# A three-helix minibinder against VirF

The starting design was an 87-residue minibinder of three helices, modelled against the virulence regulon transcriptional activator VirF from Pasteurellaceae. All structures and binding effects were computed, not measured.

Target sequence: MPIRLNFAEKNTIIQRHKLKIDKSYFTQPTVIWVRRGRKILRWINGEKIIQAGEMVMLAGNQRFDVINEPDELGVYQADWLSIDNAVIERFFGLLSEPKPFESLFHLPVHSFMQQAFSIVSKALSSDEIPDRVVEIRLWELLAWLSEQGGVFNPFSTPSLKCQISKKISENFEYHWKIGDIAKSLNTSEATLRRHLAAEKTSFREVLTTVRMMRALNLLQLTQRPISQIAYEVGYESHSRFSVKFKQYFGCSPLEVRQSSAV

Starting binder: SKEYERRERAIKKDYRDDKRAIRKDRRETLRELREALRSGDLSREGRKEIRDLIEDLEDPRSGFPEAWEDFEEDLLDLEAYEEERRQ

In silico complex, binder last:
Amino acid sequence: MPIRLNFAEKNTIIQRHKLKIDKSYFTQPTVIWVRRGRKILRWINGEKIIQAGEMVMLAGNQRFDVINEPDELGVYQADWLSIDNAVIERFFGLLSEPKPFESLFHLPVHSFMQQAFSIVSKALSSDEIPDRVVEIRLWELLAWLSEQGGVFNPFSTPSLKCQISKKISENFEYHWKIGDIAKSLNTSEATLRRHLAAEKTSFREVLTTVRMMRALNLLQLTQRPISQIAYEVGYESHSRFSVKFKQYFGCSPLEVRQSSAV
Amino acid sequence: SKEYERRERAIKKDYRDDKRAIRKDRRETLRELREALRSGDLSREGRKEIRDLIEDLEDPRSGFPEAWEDFEEDLLDLEAYEEERRQ
Repeated sequence: MPIRLNFAEKNTIIQRHKLKIDKSYFTQPTVIWVRRGRKILRWINGEKIIQAGEMVMLAGNQRFDVINEPDELGVYQADWLSIDNAVIERFFGLLSEPKPFESLFHLPVHSFMQQAFSIVSKALSSDEIPDRVVEIRLWELLAWLSEQGGVFNPFSTPSLKCQISKKISENFEYHWKIGDIAKSLNTSEATLRRHLAAEKTSFREVLTTVRMMRALNLLQLTQRPISQIAYEVGYESHSRFSVKFKQYFGCSPLEVRQSSAV
Repeated sequence: SKEYERRERAIKKDYRDDKRAIRKDRRETLRELREALRSGDLSREGRKEIRDLIEDLEDPRSGFPEAWEDFEEDLLDLEAYEEERRQ
């Protein structure tokens, strides 16, 4: 459910079974508040465990293997806030000597940060609150995070991968071809392939990532039939979707759906 | 070049593997769906969803055009890599 395209999107993830999801990609700067259970983030050279009552800030364009573990009562719950980089840029301009983190920043949660997060989440769901007030509430949360040393870096060069990802996200069902993207960027397909290769990726990899991450979100956040989700993210064949999903995440769409079942 | 030939073989292998995976998934999914219809433990809406999915899966071409497009894109990326390397 997109709620404030120029500001942020919030989501709540509830799981009742331990699940490992490989290659989770975080396109935008994200704040995750683990409410129950714990989240484990793994990458090639490291691991970070986020306990209940803690937050983690993830820079944009980050990839982790994710394990969400339920607590002793059988529940994992986390609240997510994915923040548009434009908000980060404007907030950063208010700081005098900021020291942004590179990839992730793990922090304990204080009552004021909890309150600020909850207020932002509520504002993002309301159509009664003016856009300017929503941004001010986001800035308040960012200010509390910065007091703990958590500052997002707004100066990461917008990668071509991120630009293409945003374009694809405007219409997930559309049958995107590299030519569509090249035309929208006023460039040739050959030039676009070369630039993507310089970022060590490809159009097919970017498209797959965007589709798989959207499908994962729909599986976790809705009860839509898996076949309908496949179609909504641009696959014409359930089998092709299922095979790609398993290859990408290391688990099936059904396993993800069942992890949240009672 | 050796690198070009290695990558081309890998791309062709991935395409063959994709086709095999699609056929396997279709056979297994059809079997499971048809058995579910026979078991009789489904709502009317659930039965309709399963019958619609079976109809889609019974198309022997389902998934192969998408696998071919991925294969073509991989080859075009390889050609672009080789062209840039020569320059």

In helix 1, the binder's Asp18 formed a salt bridge with the target's Arg240, while Ala21 and Asp25 rested on Val243. In helix 2, Glu49 and Leu53 lay against the target's Pro225 and His238. Ser62, in the following loop, hydrogen-bonded to the target's Ser237, and Glu66 of helix 3 to the backbone of Glu236. Further along, Asp70, Asp74, Glu73 and Asp77 paired with the target's Arg240, Arg204 and Arg193. Throughout, residues numbered above 87 belong to the target and the rest to the binder.

## Glu69Asp and Asp70Gly

Glu69Asp with Asp70Gly was predicted to reduce affinity sharply, and no reliable binding arrangement emerged. In helix 3, Glu69 had made no lasting contact, but Asp70 had lain against Arg204 and paired with Arg240. Glycine removes that charge and favors helices poorly, making it the likelier cause.

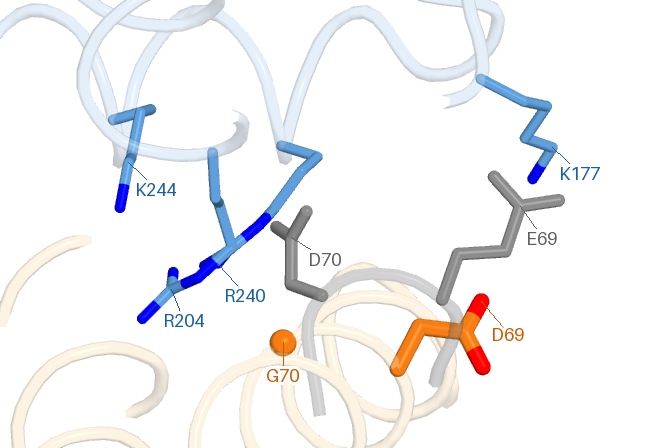
Asp70Gly and Glu69Asp near Arg204 and Arg240, with old side chains gray, new ones orange and target residues blue. Only one of the repeated predictions is pictured each time, with dashes for its possible hydrogen bonds; the discussion ignores those that don't recur across predictions.

## Asp18Asn and Glu69Lys

Modelled with the target, the Asp18Asn and Glu69Lys variant seemed a much weaker binder and could not be placed with certainty. Asparagine keeps aspartate's shape but lacks the charge that had paired with Arg240. Lys69 also reversed a charge, so neither effect was isolated.

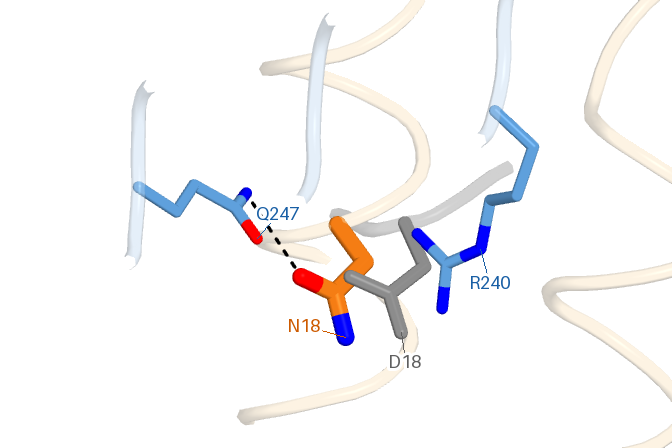
Asp18Asn beside the target's Arg240 and Gln247.

## Glu8Leu and Asp56Glu

Glu8Leu and Asp56Glu were computed to stabilize the complex. Position 8 in helix 1 made no persistent contact before or after. In helix 2, Asp56 had only grazed Glu236 and His238, whereas Glu56 hydrogen-bonded to the His238 backbone, plausibly because its extra methylene supplied the reach. Asp18 also gained a hydrogen bond to Gln247. Both substitutions were carried forward.

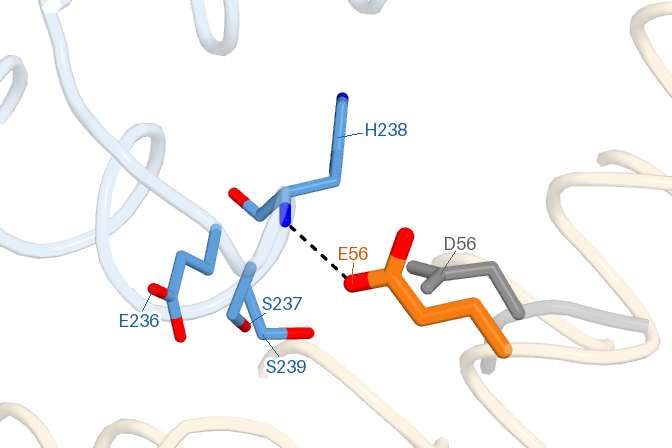
Asp56Glu beside target residues Glu236 to Ser239.

## Asp25Glu, Thr29Ile, Glu49Trp and Asp70His

Compared with the best design so far, Asp25Glu, Thr29Ile, Glu49Trp and Asp70His produced far looser predicted binding, with no dependable placement. Asp25 had hydrogen-bonded to Ser239 and Ser242, a geometry that a longer acid might not preserve. His70 gave up the negative charge facing Arg240, while Trp49 added bulk where Pro225 had rested. Thr29 had scarcely met His238.

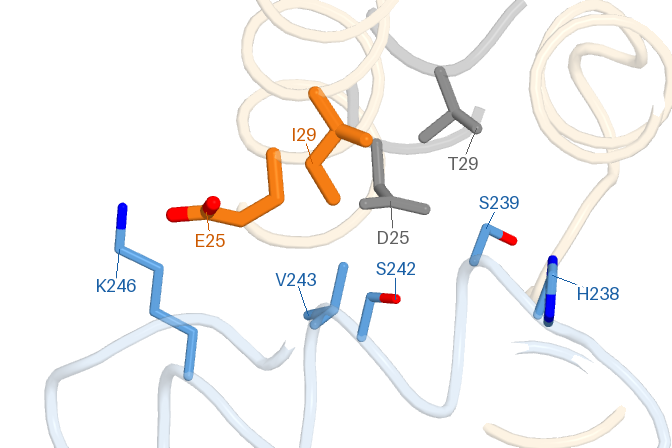
Asp25Glu and Thr29Ile near the target's His238, Ser239 and Ser242.

## Ala21Leu and Ile50Ala

Ala21Leu with Ile50Ala improved predicted binding. Like the alanine before it, Leu21 lay against Val243, and its larger nonpolar side chain may have covered the valine more fully. Position 50 in helix 2 stayed out of regular contact, while Glu66 gained packing against Tyr235. Both substitutions were retained.

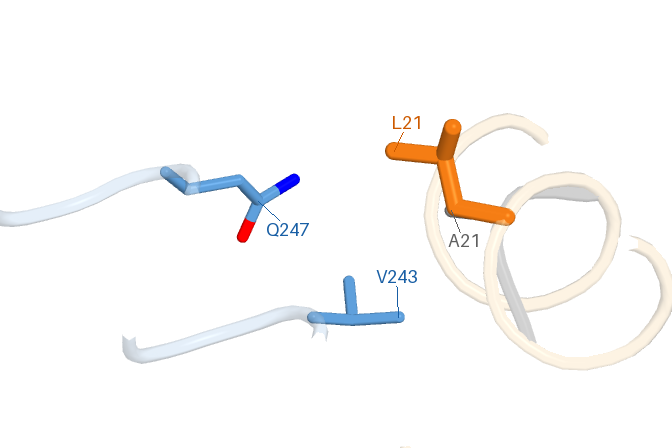
Ala21Leu with the target's Val243 and Gln247.

## Ile22Arg, Glu49Asp, Glu66Asp and Glu73Asp

Given Ile22Arg, Glu49Asp, Glu66Asp and Glu73Asp, predicted binding dropped steeply and the binder's position became uncertain. Glu66 had hydrogen-bonded to the backbone of Glu236 and Ser237, Glu49 had met Pro225, and Glu73 had paired with Arg193. Shorter acids may have fallen short of these partners, and Arg22 introduced positive charge near Arg240.

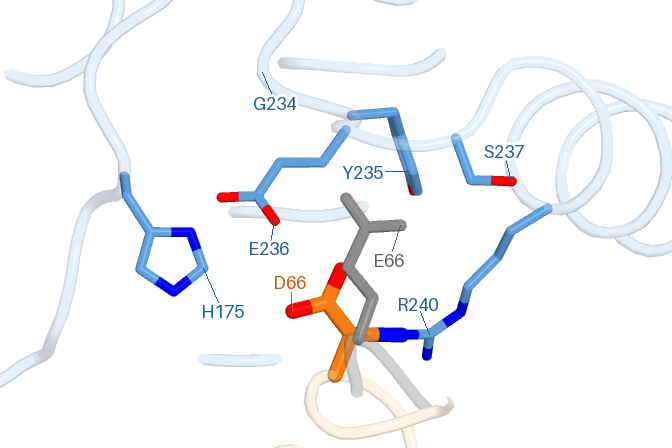
Glu66Asp near the target's Tyr235, Glu236, Ser237 and Arg240.

## Arg26Tyr and Ser62Pro

The Arg26Tyr and Ser62Pro variant had much lower predicted affinity. Position 26 in helix 1 only brushed Ser239 with either residue. Proline, lacking a hydroxyl, lost Ser62's hydrogen bond to Ser237. The bonds from Glu56 and Glu66 to the backbone of His238 and Ser237 also disappeared, suggesting that a stiffened loop had disturbed its neighbors.

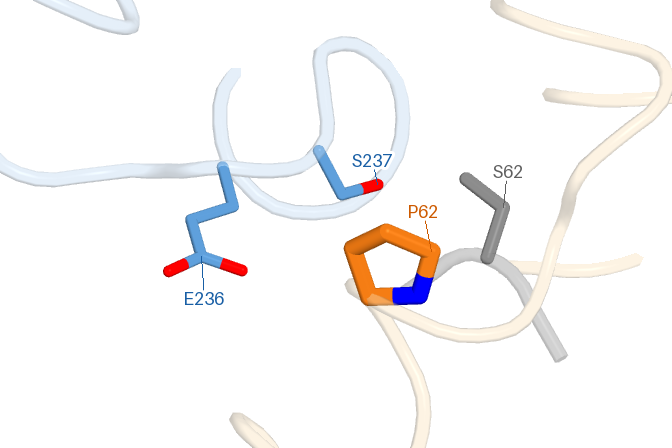
Ser62Pro beside the target's Glu236 and Ser237.

## Arg26Lys, Asp70Ala, Asp77Thr and Ala80Lys

The variant with Arg26Lys, Asp70Ala, Asp77Thr and Ala80Lys seemed a far weaker binder in the model. Ala70 and Thr77 lost the salt bridges to Arg240 and Arg193, and Lys80 placed a like charge beside Arg193. Lys26 settled against Ser239, but Asp25 lost its hold there. Helix 3 had probably become a poorer electrostatic match for the target's arginines.

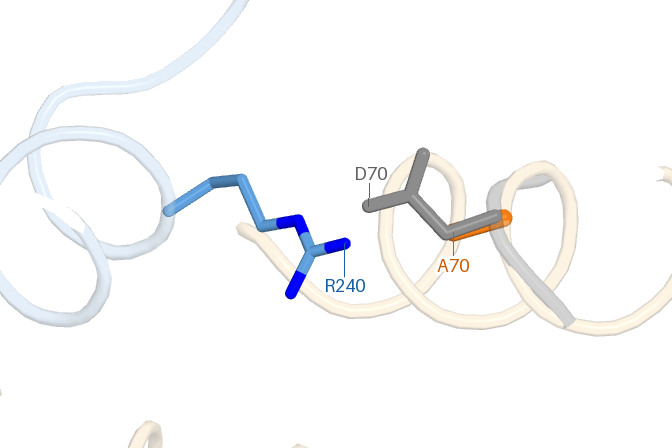
Asp70Ala beside the target's Arg240, with the old binder laid onto the new pose.

## Leu21Ile and Asp74Ser

Leu21Ile and Asp74Ser greatly destabilized the modelled complex, leaving no trustworthy arrangement. Serine could not reproduce Asp74's salt bridge with Arg204. Isoleucine branches closer to the backbone than leucine and may have fitted Val243 less well. Either could have been responsible.

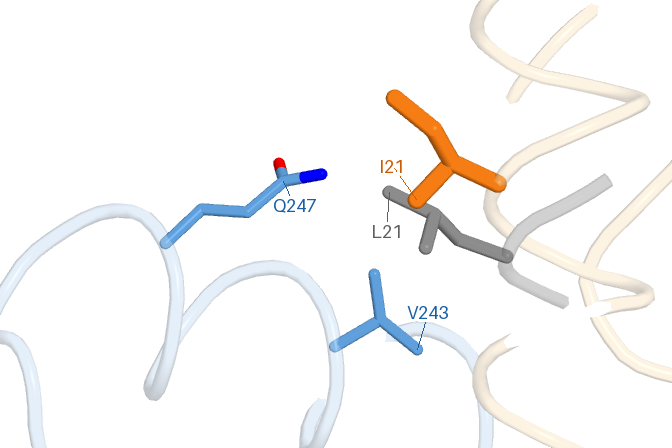
Leu21Ile with the target's Val243 and Gln247.

## Asp70Ser and Glu73Pro

Asp70Ser and Glu73Pro gave far looser computed binding than the best design so far, and the binder found no clear seat. The acids that had paired with Arg240 and Arg193 were both removed. Proline, which cannot donate a backbone hydrogen bond, may also have bent helix 3.

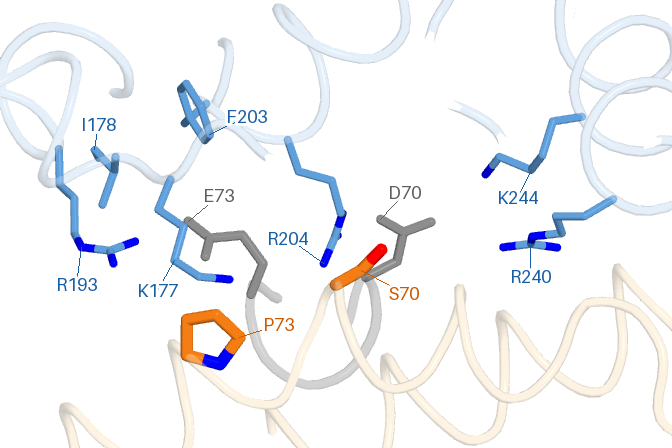
Asp70Ser and Glu73Pro near the target's Arg193, Arg204 and Arg240.

## Ile22Leu, Ser62Arg, Gly63Met and Glu66Tyr

Ile22Leu, Ser62Arg, Gly63Met and Glu66Tyr markedly weakened predicted binding. Both loop positions lost their hydrogen bonds to Ser237, and Tyr66 lay against His175 and Glu236 without the glutamate's bonds to the target backbone. The binder shifted, bringing Leu22 onto Glu236 and costing Asp25 its bonds to Ser239 and Ser242. New salt bridges elsewhere did not compensate, which suggests that this region tolerated bulk poorly.

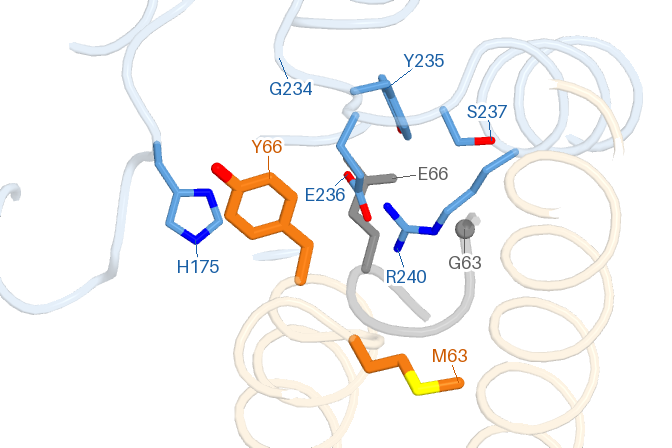
Glu66Tyr and Gly63Met near the target's His175, Glu236 and Ser237.

## Ala67Ser and Glu84Leu

With Ala67Ser and Glu84Leu, predicted binding fell. Position 67 remained in marginal contact with Arg240. Near the end of helix 3, Leu84 exchanged a glancing contact with Arg194 for packing against Ala197 and Ala198, and Asp70 and Glu83 gained salt bridges. However, contacts with Val243, Pro225 and Ser237 were lost, so the peripheral gain may have come at the expense of the central fit.

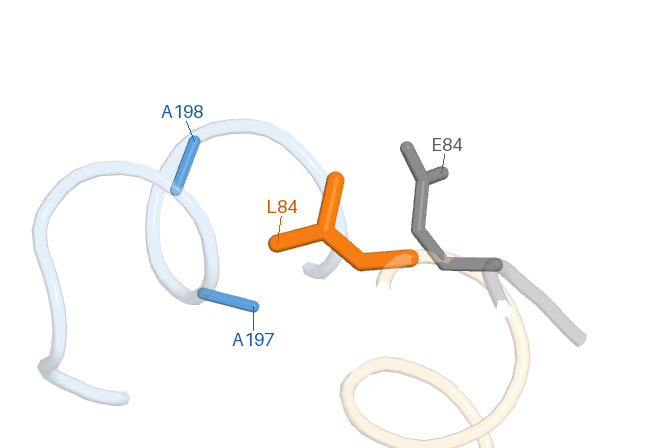
Glu84Leu beside the target's Ala197 and Ala198, with the old binder laid onto the new pose.

## Asp18Tyr, Ser62Gln, Glu73Ala and Glu84Asp

Asp18Tyr, Ser62Gln, Glu73Ala and Glu84Asp amounted to a large loss of predicted affinity, with no credible docking. Tyr18 and Ala73 removed the charges facing Arg240 and Arg193, and Gln62 replaced the small partner of Ser237. These changes probably mattered more than shortening Glu84, which had hardly reached Arg194.

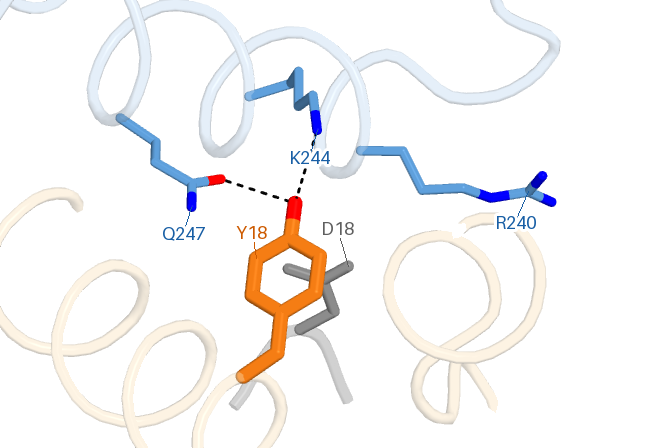
Asp18Tyr near the target's Arg240, Lys244 and Gln247.

## Ile22Leu, Asp25Glu, Gly63Phe and Glu73Asp

Modelled with VirF, the Ile22Leu, Asp25Glu, Gly63Phe and Glu73Asp variant appeared a much weaker binder, and its placement was unresolved. Gly63 had bonded to Ser237 through its backbone, in a loop conformation that phenylalanine might not allow. The acids at 25 and 73 kept their charge but changed length, possibly misaligning them with the target's serines and Arg193.

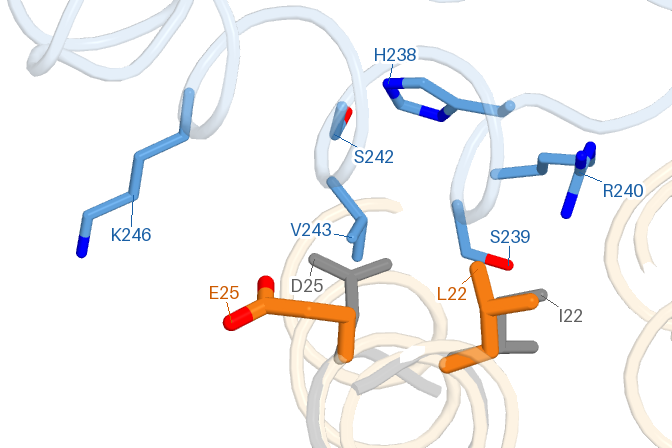
Asp25Glu and Ile22Leu near the target's Ser239, Arg240, Ser242 and Val243.

## Ile22Glu, Asp25Met, Glu49Gln and Glu69Asp

Ile22Glu, Asp25Met, Glu49Gln and Glu69Asp were predicted to destabilize the complex severely. Glu22 gained a salt bridge with Arg240, and Gln49 stayed on Pro225. Met25 lay against Val243 and Lys246 but lacked the aspartate's hydrogen bonds, and Leu21 lost contact with Val243. Asp69 also lost the bond that Glu69 had by then formed with His175. These losses apparently outweighed the new charge pair.

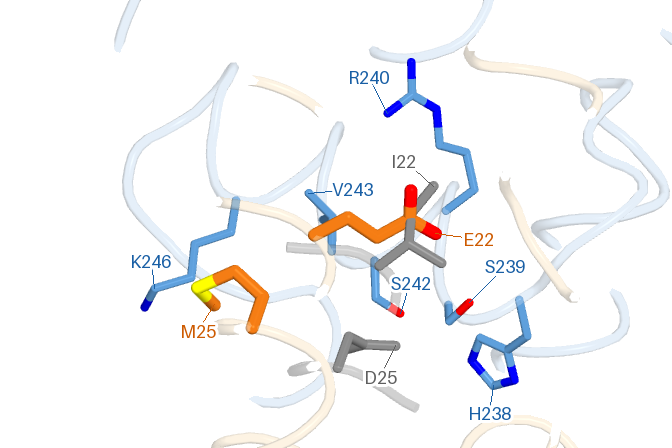
Asp25Met and Ile22Glu near the target's Arg240, Val243 and Lys246.

## Ala36Leu, Glu49Gln, Glu69Lys and Tyr81Glu

Ala36Leu, Glu49Gln, Glu69Lys and Tyr81Glu produced tighter predicted binding than the best design so far. In helix 1, Leu36 reached Leu254 and Gln258, which alanine had not engaged. Glu32 and Leu33 joined it against Leu254, and Glu28 paired with Lys246. Gln49 kept its Pro225 contact and hydrogen-bonded to the Gln223 backbone, as an amide donor can. Lys69 traded the His175 bond for a salt bridge with Glu236, while position 81 made no regular contact.

Hydrogen bonds from Asp25 to Ser239 and from Ser62 to Ser237 were lost, yet the set succeeded as a whole and all four substitutions were kept. Lys69's fit here hinted that Asp18Asn had been the liability in their earlier pairing, although the background differed.

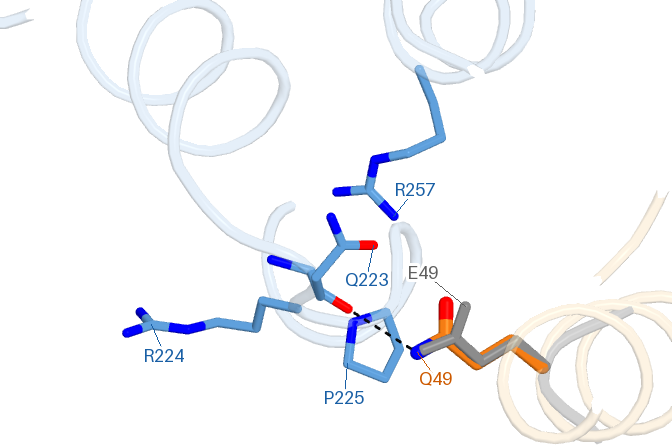
Glu49Gln near the target's Gln223 and Pro225, with the old binder laid onto the new pose.

## Leu33Arg and Leu36Ile

Leu33Arg with Leu36Ile weakened predicted binding. Both leucines had packed against Leu254, whereas Arg33 only skimmed it and Ile36 kept just a faint contact with Gln258. The Glu28–Lys246 salt bridge and the Gln49–Gln223 hydrogen bond were also lost. A charged side chain and an earlier-branching one presumably suited this nonpolar patch less well.

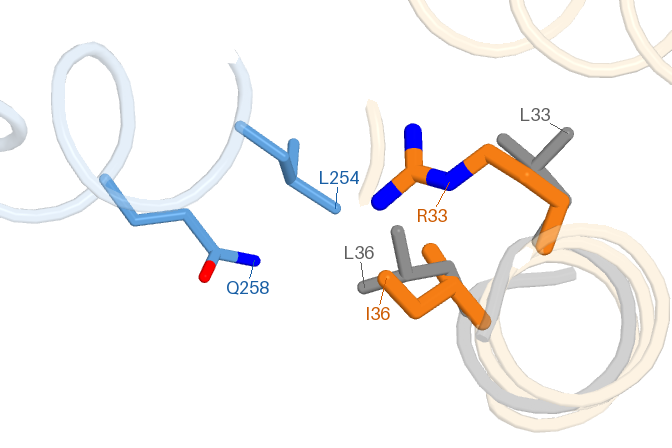
Leu36Ile and Leu33Arg beside the target's Leu254 and Gln258, with the old binder laid onto the new pose.

## The overall best design

The best design combined Glu8Leu, Ala21Leu, Ala36Leu, Glu49Gln, Ile50Ala, Asp56Glu, Glu69Lys and Tyr81Glu. Its predicted binding was far stronger than that of the starting design, and its interface was modelled with confidence.

Final binder: SKEYERRLRAIKKDYRDDKRLIRKDRRETLRELRELLRSGDLSREGRKQARDLIEELEDPRSGFPEAWKDFEEDLLDLEAEEEERRQ

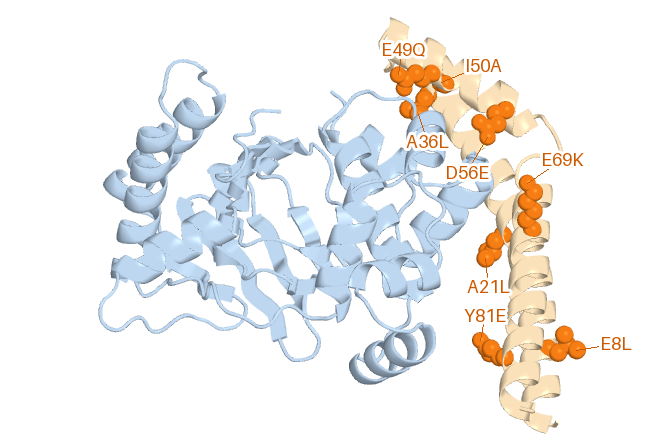
The whole final complex, with the target pale blue, the binder pale orange and side chains that differ from the start as orange spheres.

## What VirF asks of a binder

The predictions favored acids facing the target's basic residues: Asp18 and Asp70 at Arg240, Asp74 at Arg204, Glu73 at Lys177 (earlier Arg193), and Asp25 and Glu28 at Lys246. Where the target offered an acid, Glu236, Lys69 complemented it. Leucines suited the nonpolar contacts, with Leu21 on Val243, Leu33 and Leu36 on Leu254, and Leu53 on His238. Hydrogen bonds called for side chains of the appropriate length, with Gln49, Glu56 and Glu66 reaching the target backbone and Asp25 meeting Ser242.

The predictions disfavored removing the acids at 18, 70, 73 and 74, shortening Glu66, replacing Asp25 or the contact leucines, and putting proline or bulky residues at loop positions 62 and 63. Because substitutions were always made in groups, these preferences remain inferences about combinations, with no single residue proven decisive.